# Redesigning a minibinder against phage DNA packaging protein Nu1

The target, Nu1: MIVNQKELAQCLGISSRRVRQLKEEGLFKLSQEGRGYGLEKSIQEYIEYKVNAETGRRASISKEEVQAEHEEVKKQISLLKLRKLRRELHEAADVEAFLSDMLIRFKNRLLSLPSKLAMQVMGEEDINAVILIIKRELNLVLEELSAYDPDEIDGQQDDTDEALDEYEEDEEMDG

The starting minibinder: SSRKERIEEKIELIDEILDGIDDIQELIEDVAEEKEEKADPKDKKESAKKLAEILDTLNEAKKIFRKKKERLEELLQ

Predicted structure:
């Protein structure tokens, strides 16, 4: 899972300033192509760093405390992954429902269009008038597609916190 | 209904839309051919340009639906 520096700091329970300091010490290598960080790898690096820094202290108490922090960080990672996945699934479901309704309405308008055009152009001898009729009726049908534009519908301005309550899935999640 | 069935239903719906656009394009071509034979030569050239633009717009719409169909088919694999 790839996260930015602020998300990484949140998962580790430390400030972004502390993350930058640790980066200067050689922790937290950038992932593949971007400025993102591999979350699991970065957490393993942080835990190893803290364990090594505490070598030579009273090991049993320090070791249990580091282990508890490790388990808490693992829990925070799992919650972050779950929240991100639920947001992505919720947005996909909302888009799917809207798209299905739009497609059905568009199909119904398309299916009615041939008979409507035939009636309107049957009485027209002028090719310019026929073209105007065709263009007008097509614009009416295509207007819904222009307002929709799937590349522009990205629904990011909602309250995602409300969307996370009690979302359950019936689908298989092998992916 | 299952996720697979919902995806298959959308693919079928897109196929119906693509067929409907094809039928409309064919109607436009048939009507245009009939009416153009009676038009002045000046009007024939201008009307041919306008008809090509309309058909190109419908071709672009079909490309959009084909891309969506392709993505839905990938989800079934």
């Amino acid at each position: 899972m790839i996260v930015n520096q602020k998300e990484l700091a949140q998962c580790l329970g430390i400030s972004s300033r502390r993350v930058r300091q640790l980066k200067e010490e050689g922790l937290f290598k950038l992932s593949q192509e971007g400025r993102g960080y591999g979350l699991e790898k970065s957490i393993q690096e942080y835990i190893e760093y803290k364990v090594n820094a505490e070598t030579g202290r009273r090991a049993s108490i320090s070791k249990e405390e580091v282990q508890a922090e490790h388990e808490e960080v693992k829990k925070q990672i799992s919650l972050l992954k779950l929240r991100k996945l639920r947001r992505e699934l919720h947005e996909a479901a909302d888009v799917e429902a809207f798209l299905s309704d739009m497609l059905i309405r568009f199909k119904n308008r398309l299916l009615s269009l041939p008979s409507k055009l035939a009636m309107q152009v049957m009485g027209e001898e002028d090719i310019n008038a026929v073209i105007l009729i065709i263009k007008r009726e097509l614009n009416l049908v295509l207007e819904e597609l222009s307002a929709y534009d799937p590349d522009e519908i990205d629904g990011q301005q909602d309250d995602t916190d409300e969307a996370l309550d009690e979302y359950e899935e019936d689908e298989e999640m092998d992916g | 209904s299952s996720r697979k069935e919902r995806i298959e239903e959308k693919i079928e719906l897109i196929d119906e839309i693509l067929d409907g656009i094809d039928d409309i394009q064919e109607l436009i071509e048939d009507v245009a051919e009939e009416k153009e034979e009676k038009a002045d030569p000046k009007d024939k050239k201008e009307s041919a340009k306008k008809l090509a633009e309309i058909l190109d717009t419908l071709n672009e719409a079909k490309k959009i639906f084909r891309k969506k169909k392709e993505r839905l088919e990938e989800l079934l694999q």

The site is mostly helical. A hydrophobic strip of the target, including Leu103, Phe106, Leu110, Leu113, Ile134 and Leu138, is bordered by charged residues such as Glu96, Lys107 and Lys135. The 77-residue binder lays two helices along it, and any residue numbered above 77 belongs to the target.

Nothing here is measured; all structures and effects are predicted. Each candidate is built on the running best, initially the starting design, and compared with it.

## I17V

The thing to know about I17V is that it weakens the predicted interaction. In helix 1, binder Ile17 touches target Leu103, Phe106, Lys107 and Leu110. Valine, one carbon smaller, no longer reaches Leu103, which suggests that it underfills this hydrophobic patch. A distant salt bridge from binder Lys38 to target Glu125 also disappears. Ile17 stays.

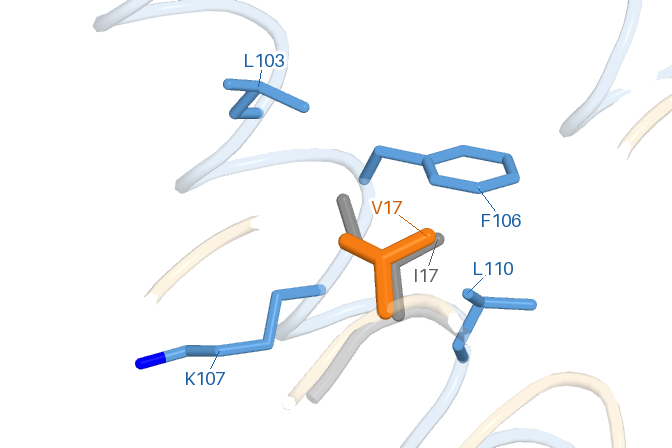
I17V, with the old side chain gray, the new one orange, and target Leu103, Phe106, Lys107 and Leu110 blue. In every panel, a dashed line is a polar contact in that particular model; the description keeps to bonds found in a majority of the models.

## S47W + L51M + T57E + F65Y

Computed against the running best, S47W + L51M + T57E + F65Y is negative for binding. All four lie in helix 2. Trp47 adds target Val130 and Ile131 to serine's contact with Ile127, but Met51 only grazes Ile131, where leucine packs, and Glu57 loses threonine's faint contact with Leu142. Tyr65 hydrogen-bonds to the backbone of target Leu145 while giving up phenylalanine's contacts with Leu103 and Phe106. Lost packing may outweigh the gains, though no substitution is isolated. The set is dropped.

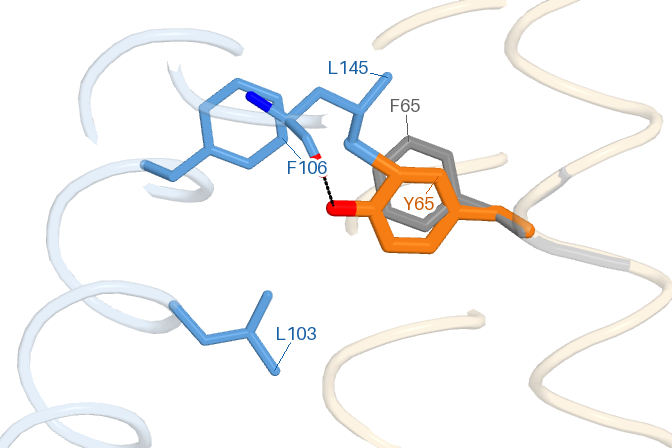
F65Y beside target Leu103, Phe106 and Leu145, with the old binder laid onto the new pose.

## K35A

What K35A produces is weaker predicted binding. In helix 1, Lys35 hydrogen-bonds to the backbone of target Glu124 and rests against Ile127 and Val130. Alanine keeps only Ile127, and binder Phe65 also loses target Leu103. Lysine probably suits this spot by combining a long nonpolar stem with a polar tip, and it is retained.

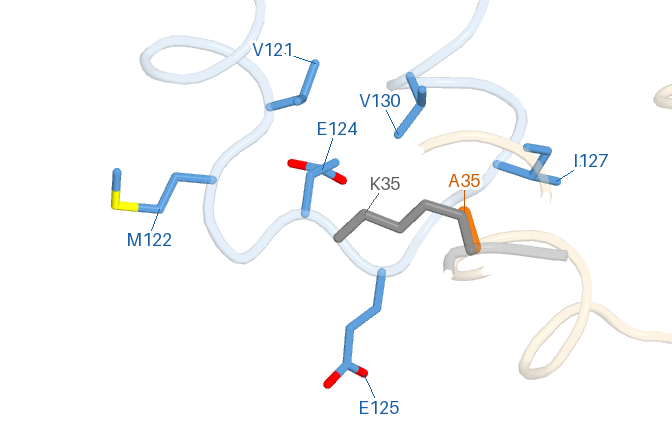
K35A among target residues including Glu124, Ile127 and Val130.

## E16Q + I17K + K38H + D43W

Grafting E16Q + I17K + K38H + D43W onto the running best greatly loosens its predicted grip. Beforehand, Glu16 and Lys38 form salt bridges with target Lys107 and Glu125, Ile17 sits on the hydrophobic strip, and Asp43 skims Ile127 and Asn128. The candidate cannot be placed reliably, so its contacts are unknown. Removing charge partners while pushing lysine into a nonpolar patch is a plausible cause. None of the four is kept.

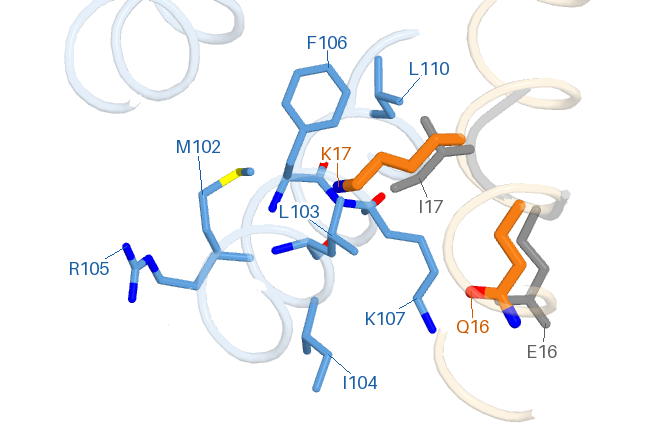
I17K and E16Q near target Leu103, Phe106, Lys107 and Leu110, with the candidate laid onto the earlier design's pose.

## K10N

Introduced into this binder, K10N is a predicted improvement for binding. In helix 1, Lys10 forms a salt bridge with target Glu96 and a hydrogen bond with Ser100. Asn10 keeps the hydrogen bond and settles against Leu99, Ser100 and Leu103. Binder Arg3 now pairs with Glu96, and binder Ile14 reaches Leu103. The shorter side chain may let the helix seat more closely. This candidate becomes the running best.

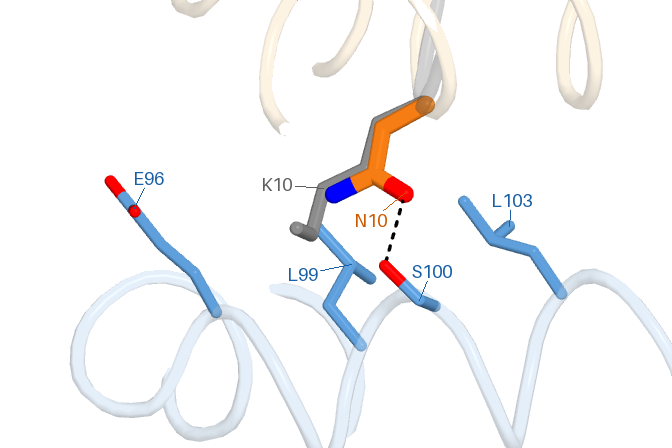
K10N with target Glu96, Leu99, Ser100 and Leu103, the old binder laid onto the new pose.

## I28F

The thing to know about I28F is that it leaves the predicted interaction about the same. From helix 1, Ile28 contacts target Ile134, and phenylalanine adds Leu113 and Leu117. Helix 2 gains some packing, but its Leu51 loses target Ile131. Touching more residues need not mean a better fit, and Ile28 stays.

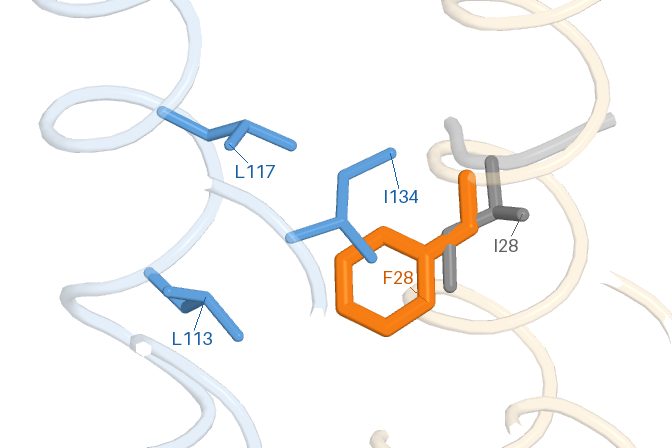
I28F with target Leu113, Leu117 and Ile134.

## E16R + I17M + L58M + A61S

Computed against the running best, E16R + I17M + L58M + A61S is strongly negative for binding. No dependable pose emerges. Arg16 puts a positive charge where glutamate pairs with target Lys107, so repulsion is a reasonable suspect. Flexible methionines also replace Ile17 on the strip and Leu58 against target Leu138, while serine replaces an alanine that only brushes Leu82. The effects cannot be separated, and the set is discarded.

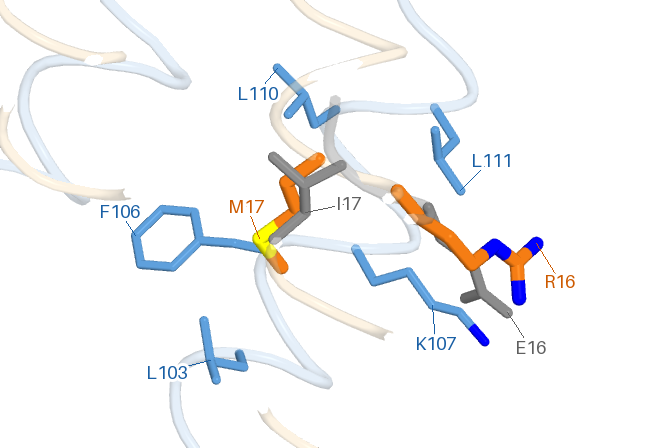
I17M and E16R with target Leu103, Phe106, Lys107, Leu110 and Leu111.

## N10G + I28S + F65V + L72I

What N10G + I28S + F65V + L72I produces is far weaker predicted binding. In the running best, Asn10 bonds to target Ser100, Ile28 meets Ile134, Phe65 covers residues including Leu103 and Phe106, and Leu72 touches Leu99. The candidate's placement is too uncertain to give new contacts. Shrinking three interface side chains probably removes packing, and glycine may destabilize helix 1. The running best stands.

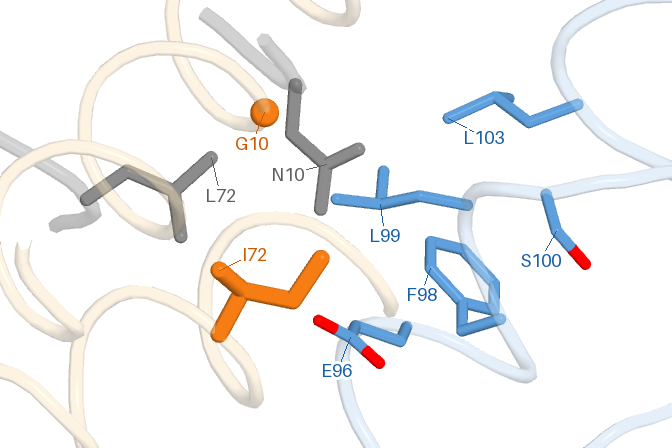
N10G and L72I with target Glu96, Phe98, Leu99, Ser100 and Leu103.

## I7V + L13Y + E16R + A39T

Grafting I7V + L13Y + E16R + A39T onto the running best sharply loosens its modelled grip. Val7 still grazes target Glu96, and Thr39 still meets Ile127. The clearer changes concern target Lys107: Tyr13 loses it while keeping Leu103 and Ile104, and Arg16 touches it without glutamate's salt bridge. Charge reversal is again a suspect, though not tested alone. Nothing is carried forward.

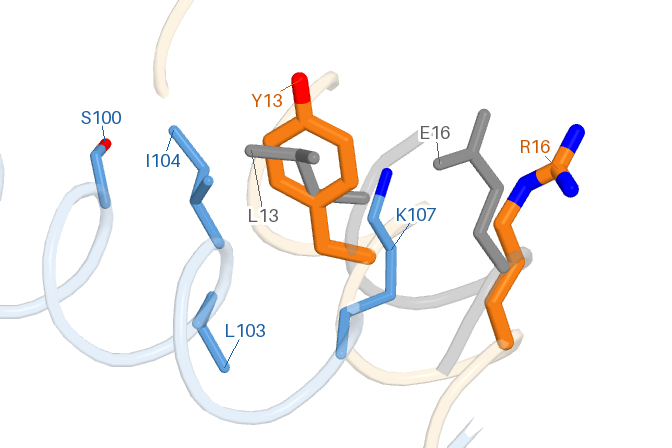
L13Y and E16R with target Ser100, Leu103, Ile104 and Lys107.

## A39L

Introduced into the binder's loop, A39L is predicted to be roughly neutral for binding. Alanine already touches target Ile127, and the larger leucine finds no additional partner. Ala39 remains.

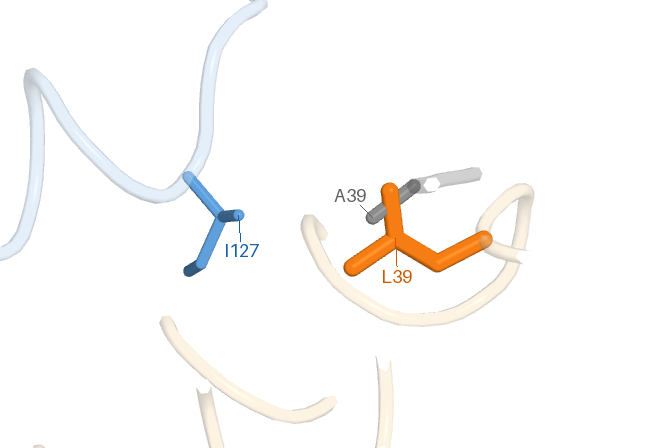
A39L beside target Ile127.

## T57N

The thing to know about T57N is that it hardly alters the computed interaction. In helix 2, Thr57 rests against target Leu82, whereas asparagine makes no lasting contact. That packing therefore seems to contribute little. Thr57 is kept.

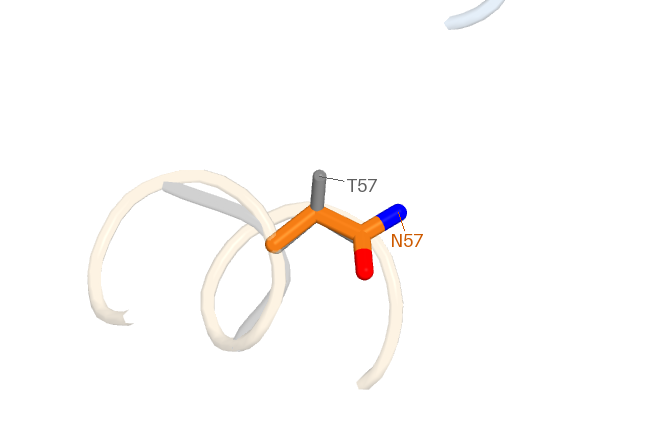
T57N, with the old binder laid onto the new pose and no target residue close enough to draw.

## L75K

Computed against the running best, L75K is positive for binding. Near the end of helix 2, Leu75 has no consistent target partner, but lysine forms a salt bridge with target Glu96. The pose shifts, and binder Asn10 gains hydrogen bonds to the side chain and backbone of Glu96. The benefit may come from both the charge pair and the reseating. L75K joins K10N in the running best.

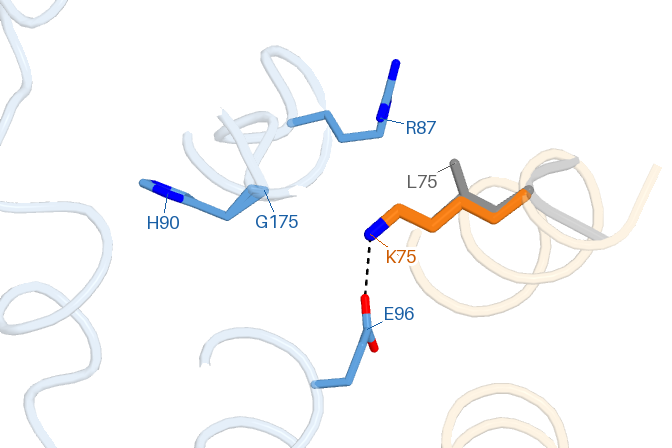
L75K with target Arg87, His90, Glu96 and Gly175, the old binder laid onto the new pose.

## I14V

What I14V produces is essentially unaltered predicted binding. Either side chain reaches target Leu103 from helix 1. Salt bridges appear from binder Arg71 to target Asp151 and from binder Lys75 to target Asp154, and the contacts do not explain why these bring no gain. Ile14 stays.

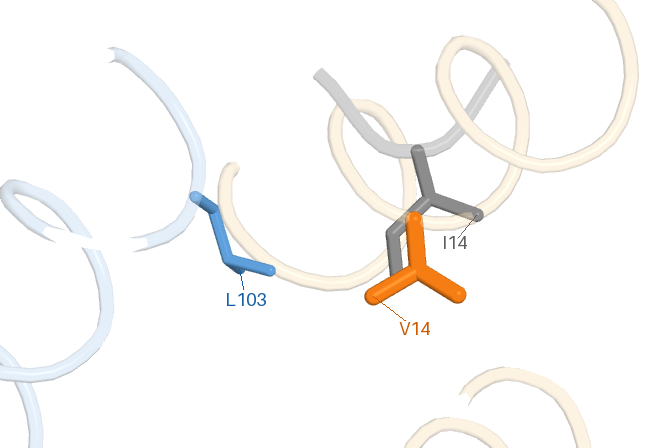
I14V beside target Leu103.

## G20L + I24L + K45A + K50G

Grafting G20L + I24L + K45A + K50G onto the running best improves its predicted grip. In helix 1, Gly20 scarcely reaches target Leu110, whereas Leu20 lies against Leu110 and Leu111. Leu24 keeps Leu113 but gives up isoleucine's contacts with Leu110 and Pro114.

In helix 2, position 45 has no steady partner before or after, and Gly50 loses most of lysine's contact with target Ile131. Binder Glu46 and Ser47 now engage target Asn128, and binder Glu53 pairs with target Lys135.

Leu20 plausibly fills a hydrophobic gap and favors a helix more than glycine does, but the credit cannot be divided. All four substitutions are carried forward.

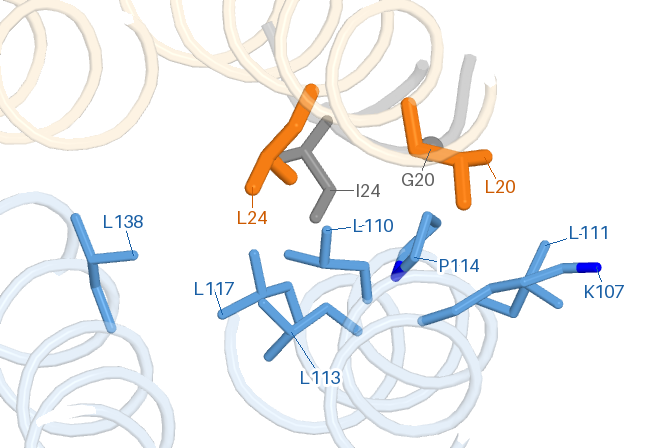
I24L and G20L among target residues including Leu110, Leu111, Leu113 and Pro114.

## I64S

Introduced into helix 2, I64S is a broadly neutral change for predicted binding. Neither isoleucine nor serine holds a contact with the target, which probably explains the indifference. Ile64 is retained.

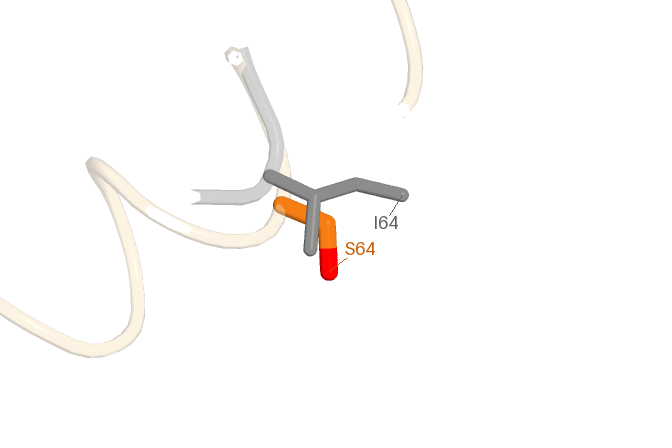
I64S, with no target residue near enough to draw.

## N59D

The thing to know about N59D is that it leaves the modelled interaction much as it is. This helix 2 position has no regular target contact in either form, so the added charge apparently finds no partner. The substitution is not adopted.

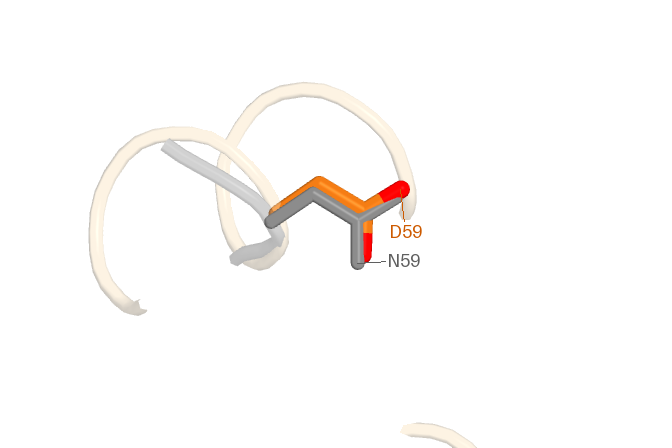
N59D, with no target residue close enough to show.

## The resulting design

The overall best carries K10N + G20L + I24L + K45A + K50G + L75K. It is predicted to bind far better than the starting design, and its interface is modelled with confidence.

Its sequence: SSRKERIEENIELIDEILDLIDDLQELIEDVAEEKEEKADPKDKAESAKGLAEILDTLNEAKKIFRKKKERLEEKLQ

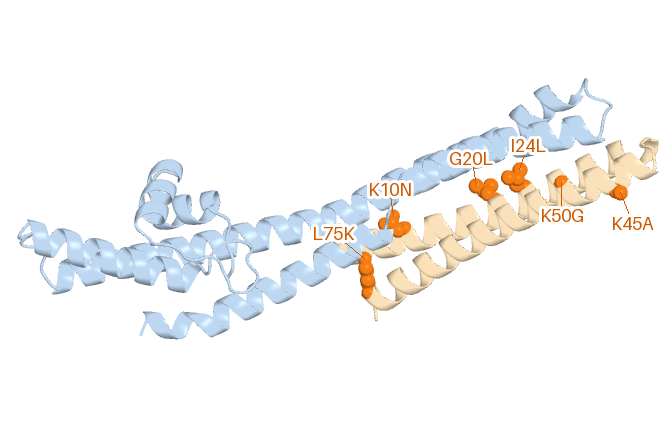
The whole final complex, with the target pale blue, the binder pale orange and side chains that differ from the start as orange spheres.

## What this target wants from a binder

The predictions favor hydrophobic side chains that fill the target's nonpolar strip. Binder Leu13, Ile17 and Phe65 gather around target Leu103; Leu20 and Leu24 cover target Leu110, Leu111 and Leu113; and Ile28, Ile54 and Leu58 cover target Ile134 and Leu138. Extra bulk at binder positions 28 and 39 brings no clear benefit.

Around the strip, they favor matched polar groups: a compact asparagine at binder position 10 for target Glu96 and Ser100, lysine at 75 for Glu96 and Asp154, and lysine at 35 for the Glu124 backbone. Glutamate at 16, facing target Lys107, looks worth keeping, although it is only ever replaced alongside other substitutions.

The predictions argue against shortening binder Ile17 or Lys35. Less certainly, because the evidence comes from combined substitutions, they also argue against placing positive charge near target Lys107, replacing binder Phe65, or shrinking several interface side chains at once.